# Redesigning an antibody Fv against bacterial ribosomal protein uL30

Target, the large ribosomal subunit protein uL30: MAEKKKSKLKITLVKSLIGRPETQRRTVRALGLTRMHQTVEQNDVPQIRGMVNRIRHLVKVEEA

Starting Fv, numbered sequentially along each chain: VH: EVQLVESGGGLVQPGGSLRLSCAASEITKSIKRSRWVRQAPGKGLEWVSDIFLKSIINYADSVKGRFSISRDNSKNTMYLQMSDLRAEDTAVYYCARGTKSLPNVLAVWGQGTTVTVSS VL: DIQMTQSPASLSASVGDRVTISCQASQDVFDDLNWYQHKPGRAPKLLIFDASKLHTGVPSRFSGSGSGTHFTLTISSLQPEDIATYYCLQSDGPHITFGGGTKVEIK

Predicted starting complex, target first:
């Protein structure tokens, strides 16, 4: 059985975290995002998809 | 510059199925998120579903379990498969997406396609 | 879900009048609030995003203000082409929600 190569996501913070709930800020930080317009790469796995979905209004997502 | 065209609407009986399509005039790599919004007769706008990537999909509670959103990037087309249709699903269905500069905002809209669910 | 309440449901004004439309959220939505214009037989049109930012190509007579739970859309000098239904949209909750709409007519 052939193992499929995991795809990656480019995630960019596009909205300010100022005044937002700590749960949203924690999720953003857990993705490795610390600044406006910063882009990080993450594996496209269920945990990462769940985190992105929780803060979907704060980020832009592209396939790497 | 980007144009969206919905199709697939029509008259269907309760319990029936329809598949809606939303074709885009060009592909944009920075905008993968596409959404369905509907308006029932005499009512306001209501969000139905969105798709970021194949694996990042959300539904309104009123359609969850009955509707399925998908996308075919080779055809630059988004689909909404509607099943177990009910009278309250009667509406004009719009597709919408962002722009390069506003990727998460409903900035570009199609003209809409009408679904009528009637016995 | 976050409920969005618009007021008034409809209004009638003269050309040149200042028109103000209110939108109230059932919980804090920060600045995640957009405004749309919708004319019969046409697609909705984005006017304002992020509570107060004017979308490209939208006349400057349109403006948005507010944050948190109370937002307003203002048309500083109503024009005949502004006859439409206006909707607010919040995008901060798990599901996005529109207000019920405000129908604007000319006397």
């Amino acid at each position: 059985m052939a193992e499929k190569k995991k795809s990656k996501l480019k995630i960019t913070l596009v909205k300010s975290l100022i005044g937002r709930p700590e749960t949203q800020r924690r999720t953003v930080r857990a993705l490795g995002l610390t600044r406006m317009h910063q882009t990080v790469e993450q594996n496209d796995v269920p945990q990462i998809r769940g985190m992105v979905n929780r803060i979907r209004h704060l980020v832009k997502v592209e396939e790497a | 510059e980007v144009q969206l065209v919905e199709s697939g609407g029509g008259l269907v009986q309760p319990g029936g199925s329809l598949r809606l399509s939303c074709a885009a005039s060009e592909i944009t790599k920075s905008i993968k998120r596409s959404r369905w919004v509907r308006q029932a007769p005499g009512k306001g706008l209501e969000w139905v579903s969105d798709i970021f990537l194949k694996s990042i999909i959300n539904y309104a509670d009123s359609v969850k379990g009955r509707f399925s959103i998908s996308r075919d990037n080779s055809k630059n087309t988004m689909y909404l498969q509607m099943s177990d249709l009910r009278a309250e699903d009667t509406a004009v269905y719009y597709c919408a997406r962002g722009t390069k500069s506003l990727p998460n905002v409903l900035a570009v809209w199609g003209q809409g396609t009408t679904v009528t669910v009637s016995s | 879900d976050i409920q969005m309440t618009q007021s008034p449901a409809s209004l009638s004004a003269s050309v040149g009048d200042r028109v103000t439309i209110s939108c109230q959220a059932s919980q804090d939505v920060f600045d995640d609030l957009n405004w749309y214009q919708h004319k019969p037989g046409r697609a909705p049109k984005l006017l304002i995003f992020d509570a107060s930012k004017l979308h490209t190509g939208v006349p400057s007579r349109f403006s948005g203000s507010g944050s948190g739970t109370h937002f307003t859309l203002t048309i500083s000098s109503l024009q005949p082409e502004d006859i439409a239904t206006y909707y607010c949209l919040q995008s901060d909750g798990p599901h996005i929600t529109f207000g019920g709409g405000t129908k604007v007519e000319i006397k």

All structures and outcomes here come from computer predictions, and none was confirmed by experiment.

## VH F52I

VH F52I was predicted to bind far better than the starting design. In CDR-H2, the phenylalanine had rested against target R56. Isoleucine kept that contact and also reached target V61. Nearby, VH L53 met target E62, VH I56 met target V52, and VH N104 gained a hydrogen bond to the backbone of target H57. The smaller, branched side chain probably let the surrounding loops settle closer. This variant became the current lead.

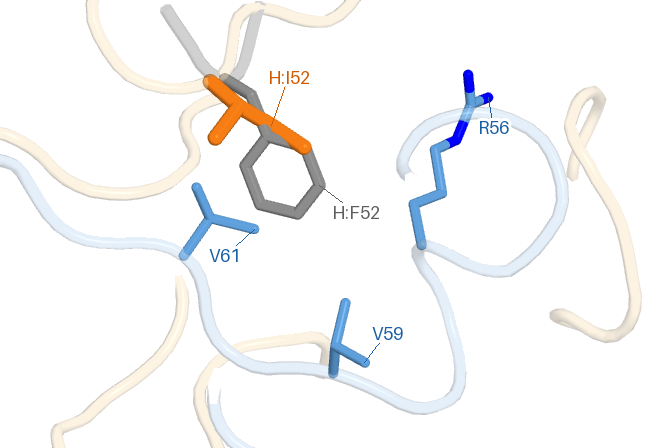
VH F52I beside target R56, V59 and V61, with the old side chain gray, the new one orange and target residues blue. These views use one predicted model apiece and draw its polar contacts as dashes; the discussion ignores those that don't recur across predictions.

## VH K100D

Predicted affinity was essentially unchanged with VH K100D. The CDR-H3 lysine had no consistent target contact, and aspartate only grazed target K60. The position seemed too peripheral for a charge reversal to matter, and the replacement was dropped.

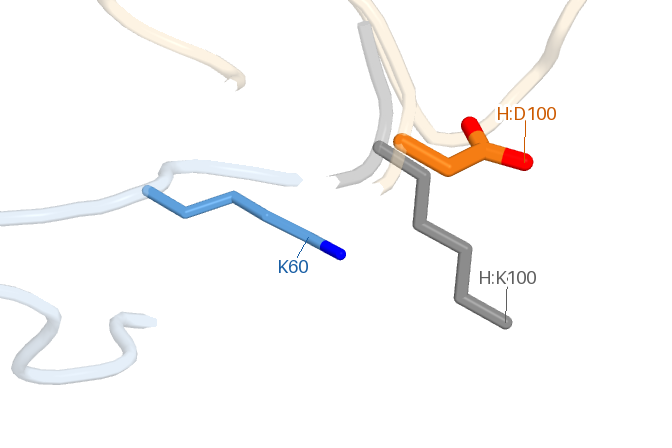
VH K100D near target K60.

## VH D50N/VL S91R

VH D50N/VL S91R scored far below the current lead. Neutral asparagine lost the salt bridge from VH D50 to target R56, while arginine in CDR-L3 only brushed target H57, as serine had. Removing an acid and adding a base plausibly suited this positively charged surface poorly, though the two effects could not be separated.

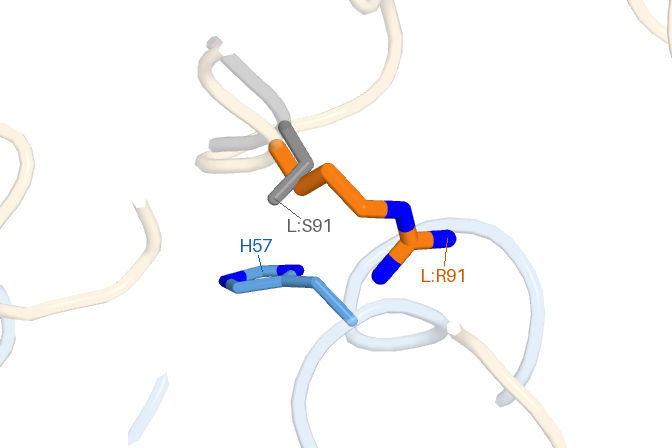
VL S91R near target H57.

## VH N58D/VL P94Q

The pair VH N58D/VL P94Q was predicted to bind worse. Aspartate formed a salt bridge with target R56 but gave up the asparagine's hydrogen bonds to target N53 and R56. VL Q94 kept the proline's backbone hydrogen bond to R56. Elsewhere, VH N104 and VL D92 lost hydrogen bonds to target H57, and VL D31 lost its salt bridge with target R20. The new charge pair apparently could not cover those losses.

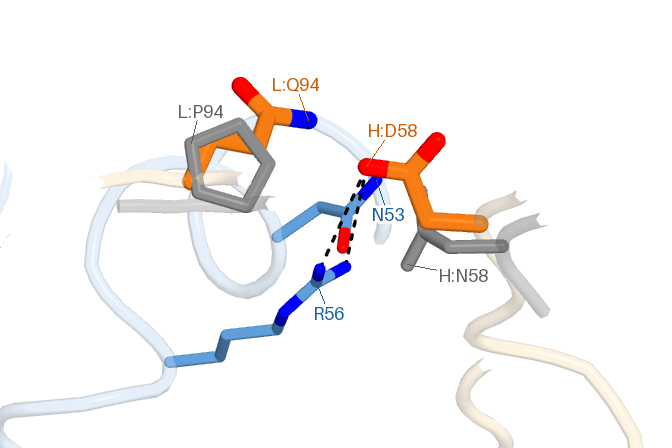
VH N58D/VL P94Q with target N53 and R56.

## VH I56Q

With VH I56Q, predicted affinity was far lower. The CDR-H2 isoleucine had lain against R49, V52 and N53 on a target helix. With glutamine, the complex could not be modelled reliably, so its contacts were unknown. A flexible, polar side chain was probably a poor substitute for a compact hydrophobic anchor.

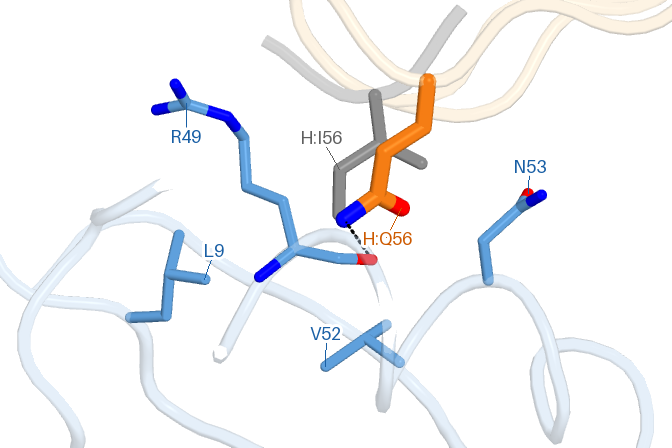
VH I56Q with target L9, R49, V52 and N53.

## VL F30Y/D92N

VL F30Y/D92N scored above the current lead. Tyrosine in CDR-L1 covered the same target loop residues as phenylalanine: G19, R20 and P21. Asparagine in CDR-L3 kept the hydrogen bond to target H57 but lost the salt bridge with R20. VH N58 and VL P94 also lost contacts with target R56. The contacts did not explain the gain, but both replacements were carried forward.

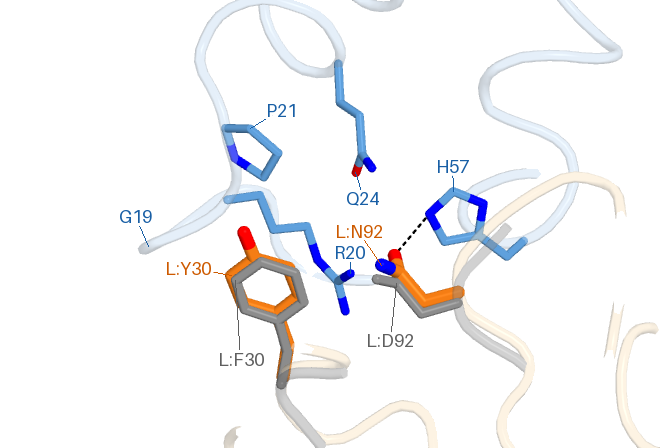
VL F30Y/D92N with target G19, R20, P21, Q24 and H57.

## VH R33T/VL D32Q

Combining VH R33T with VL D32Q lowered predicted affinity. VH R33 in CDR-H1 had leaned on target R56 and hydrogen-bonded to its backbone, despite their like charges. Threonine made no lasting contact. Glutamine in CDR-L1 touched target K15 but lost the aspartate's salt bridges with K15 and R20. New hydrogen bonds from VL Y30 and N92 to the same target loop seemed insufficient to compensate.

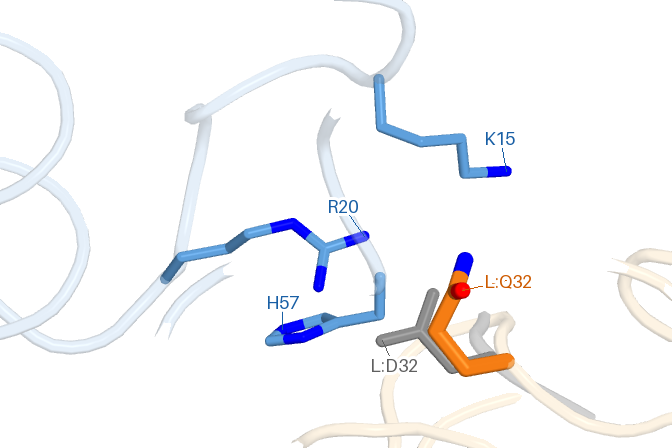
VL D32Q with target K15, R20 and H57.

## VH R33Y/VL D32H

VH R33Y/VL D32H scored about level with the current lead. Tyrosine left target R56 for V61, lying against it and hydrogen-bonding to its backbone. Histidine lost both salt bridges, but contacted target K15 and H57 and hydrogen-bonded to R20. These rings may have recovered what the previous pair could not, although neither was kept.

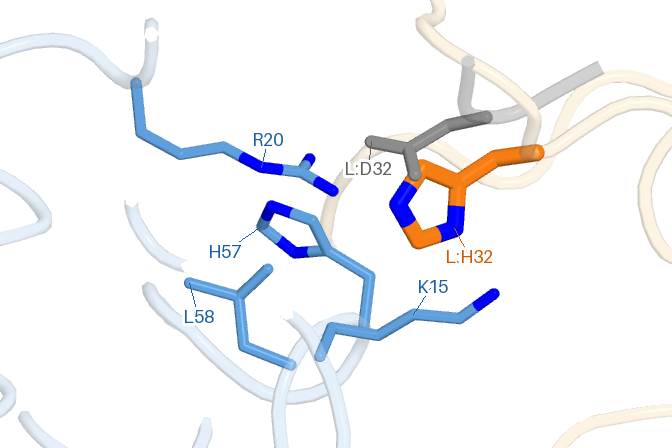
VL D32H with target K15, R20, H57 and L58.

## VH K32Y/R33I

VH K32Y/R33I made little difference to predicted affinity. The lysine had only skimmed target V61, E62 and E63, and tyrosine found no stable partner. Isoleucine kept just a faint contact with target R56, while VH S55 gained a hydrogen bond to target R49. Relief of repulsion may have offset the loss of the arginine's contacts. The lead stayed as it was.

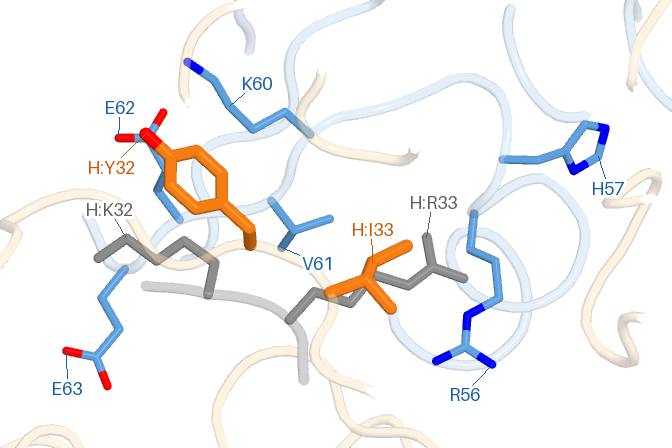
VH K32Y/R33I with target R56, H57 and K60 through E63.

## VL Y30E

VL Y30E was predicted to bind about as well as the current lead. Glutamate exchanged the ring's broad contact with target G19, R20 and P21 for a salt bridge and contact with R20 alone. VL N92 also lost its hydrogen bond to target H57. Charge pairing seemed to roughly balance these losses, and tyrosine stayed.

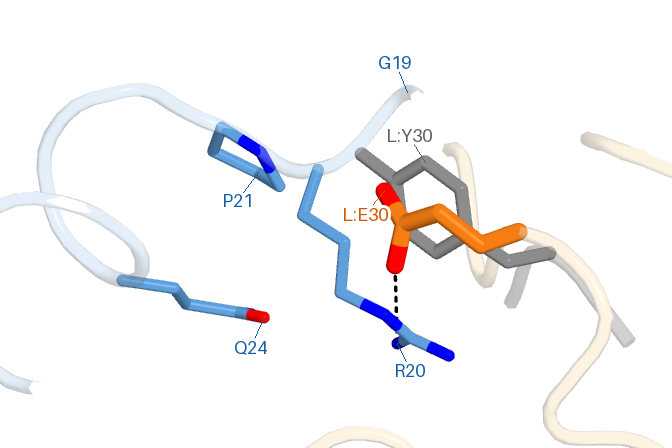
VL Y30E with target G19, R20, P21 and Q24.

## VH D50S/N58K

Predicted affinity fell with VH D50S/N58K. Serine lost the salt bridge with target R56, and lysine reduced the hydrogen bond with target N53 to a glancing contact. VH I52 also slipped off target V61. Either replacement could have been responsible, but this again swapped an acid out and a base in near a positive surface.

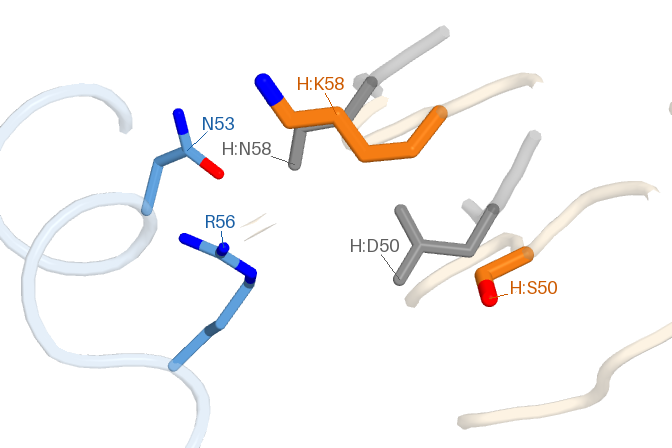
VH D50S/N58K with target N53 and R56.

## VH R33L/VL N92D

VH R33L/VL N92D scored much the same as the current lead and was set aside. Leucine lost the arginine's backbone hydrogen bond and hardly reached target R56. Aspartate restored the salt bridge with target R20 and kept the hydrogen bond to H57. Unless the two effects cancelled, VL position 92 accepted either acid or amide.

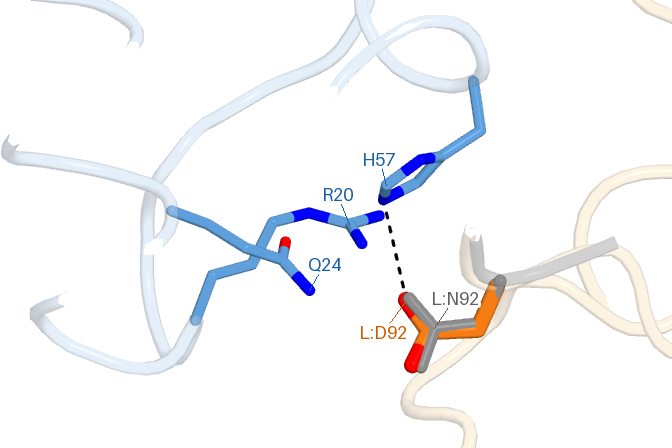
VL N92D with target R20, Q24 and H57.

## VH I57N/N58R

The VH I57N/N58R variant was predicted to bind worse. Asparagine lost the isoleucine's slight contact with target R56. Arginine lay against target N53 and R56, but gave up the hydrogen bond to N53 and put a positive charge beside R56. Every variant that replaced VH N58 lost that bond and scored lower, though each also carried a second replacement.

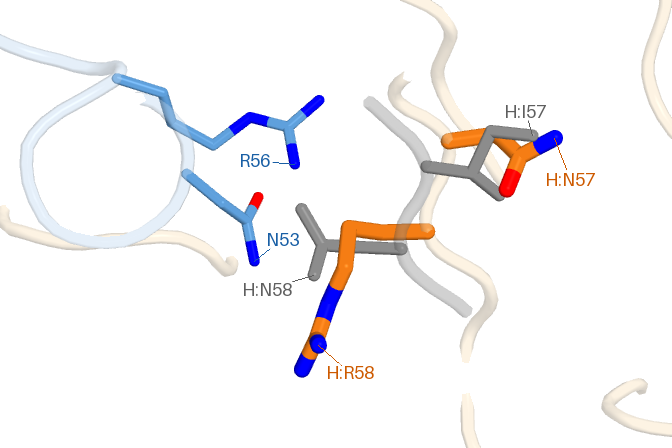
VH I57N/N58R with target N53 and R56.

## VH R33D/N104T

Predicted affinity rose with VH R33D/N104T. Aspartate turned the like-charge encounter with target R56 into a salt bridge, and VH D50 gained closer contact with the same arginine, although VH R35 now sat near it too. In CDR-H3, threonine traded a hydrogen bond to the backbone of target V59 for contact with H57. The charge reversal was an appealing explanation, since no variant with a neutral residue at VH 33 had gained, but neither replacement was tested alone. Both joined the current lead.

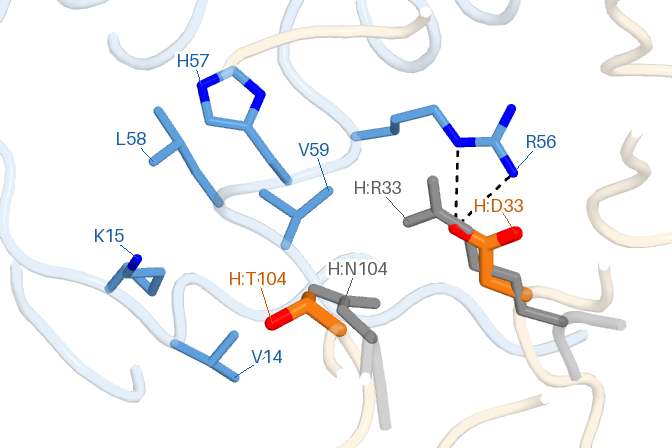
VH R33D/N104T with target V14, K15 and R56 through V59.

## VL Y30F

Reverting with VL Y30F left predicted affinity about the same. Both rings covered target G19, R20 and P21, so the hydroxyl appeared to add little in this setting. Tyrosine was retained.

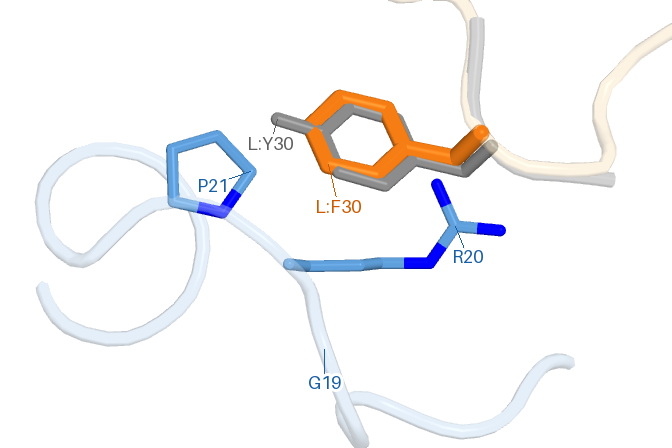
VL Y30F with target G19, R20 and P21.

## VH I56L/P103L

VH I56L/P103L was predicted to bind far worse. Leucine at VH 56 kept target R49 but lost V52 and N53. Leucine at VH 103 kept target K60 but lost the proline's contact with V14. Both were still hydrophobic, suggesting that shape mattered, whether through isoleucine's branching, proline's rigidity or both.

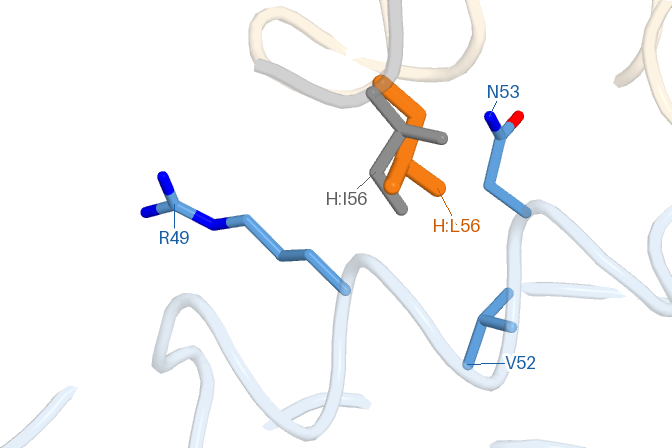
VH I56L with target R49, V52 and N53.

## What the predictions favor against uL30

The best design carried VH R33D/F52I/N104T and VL F30Y/D92N. It had a confidently modelled interface and was predicted to bind far better than the starting Fv.

Final sequence: VH: EVQLVESGGGLVQPGGSLRLSCAASEITKSIKDSRWVRQAPGKGLEWVSDIILKSIINYADSVKGRFSISRDNSKNTMYLQMSDLRAEDTAVYYCARGTKSLPTVLAVWGQGTTVTVSS VL: DIQMTQSPASLSASVGDRVTISCQASQDVYDDLNWYQHKPGRAPKLLIFDASKLHTGVPSRFSGSGSGTHFTLTISSLQPEDIATYYCLQSNGPHITFGGGTKVEIK

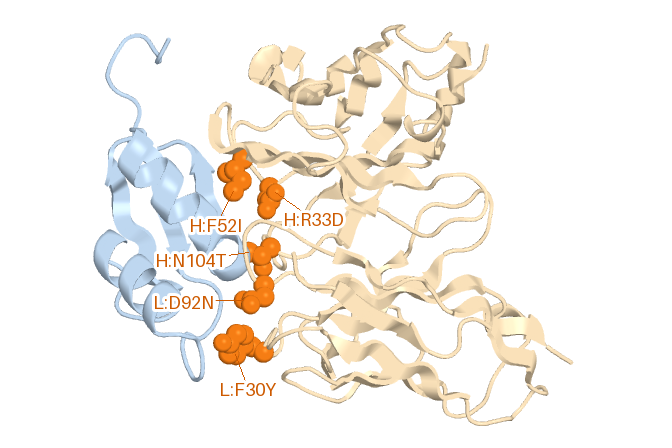
The final complex, with the target pale blue, the Fv pale orange and side chains that differ from the start as orange spheres.

The predictions favored acids facing the target's basic residues. VH D33 and D50 paired with target R56, while VL D31 and D32 paired with target K15 and R20, and VL D50 added another link to K15. Extra acid was no guarantee, as the variants with VH K100D and N58D showed.

The clearest single-residue evidence favored compact, branched hydrophobic side chains in CDR-H2: VH I52 against target R56 and V61, and VH I56 against target R49, V52 and N53. More tentatively, the results supported keeping VH N58 for its hydrogen bond to target N53, and VH P103 against target V14 and K60. VL 30 was more forgiving, accepting either an aromatic ring or glutamate beside target R20.

The changes to avoid, going by these predictions, were replacing VH I56, removing the charge of VH D50, and adding basic side chains near target R56 and H57, although the last two were only tested in paired replacements.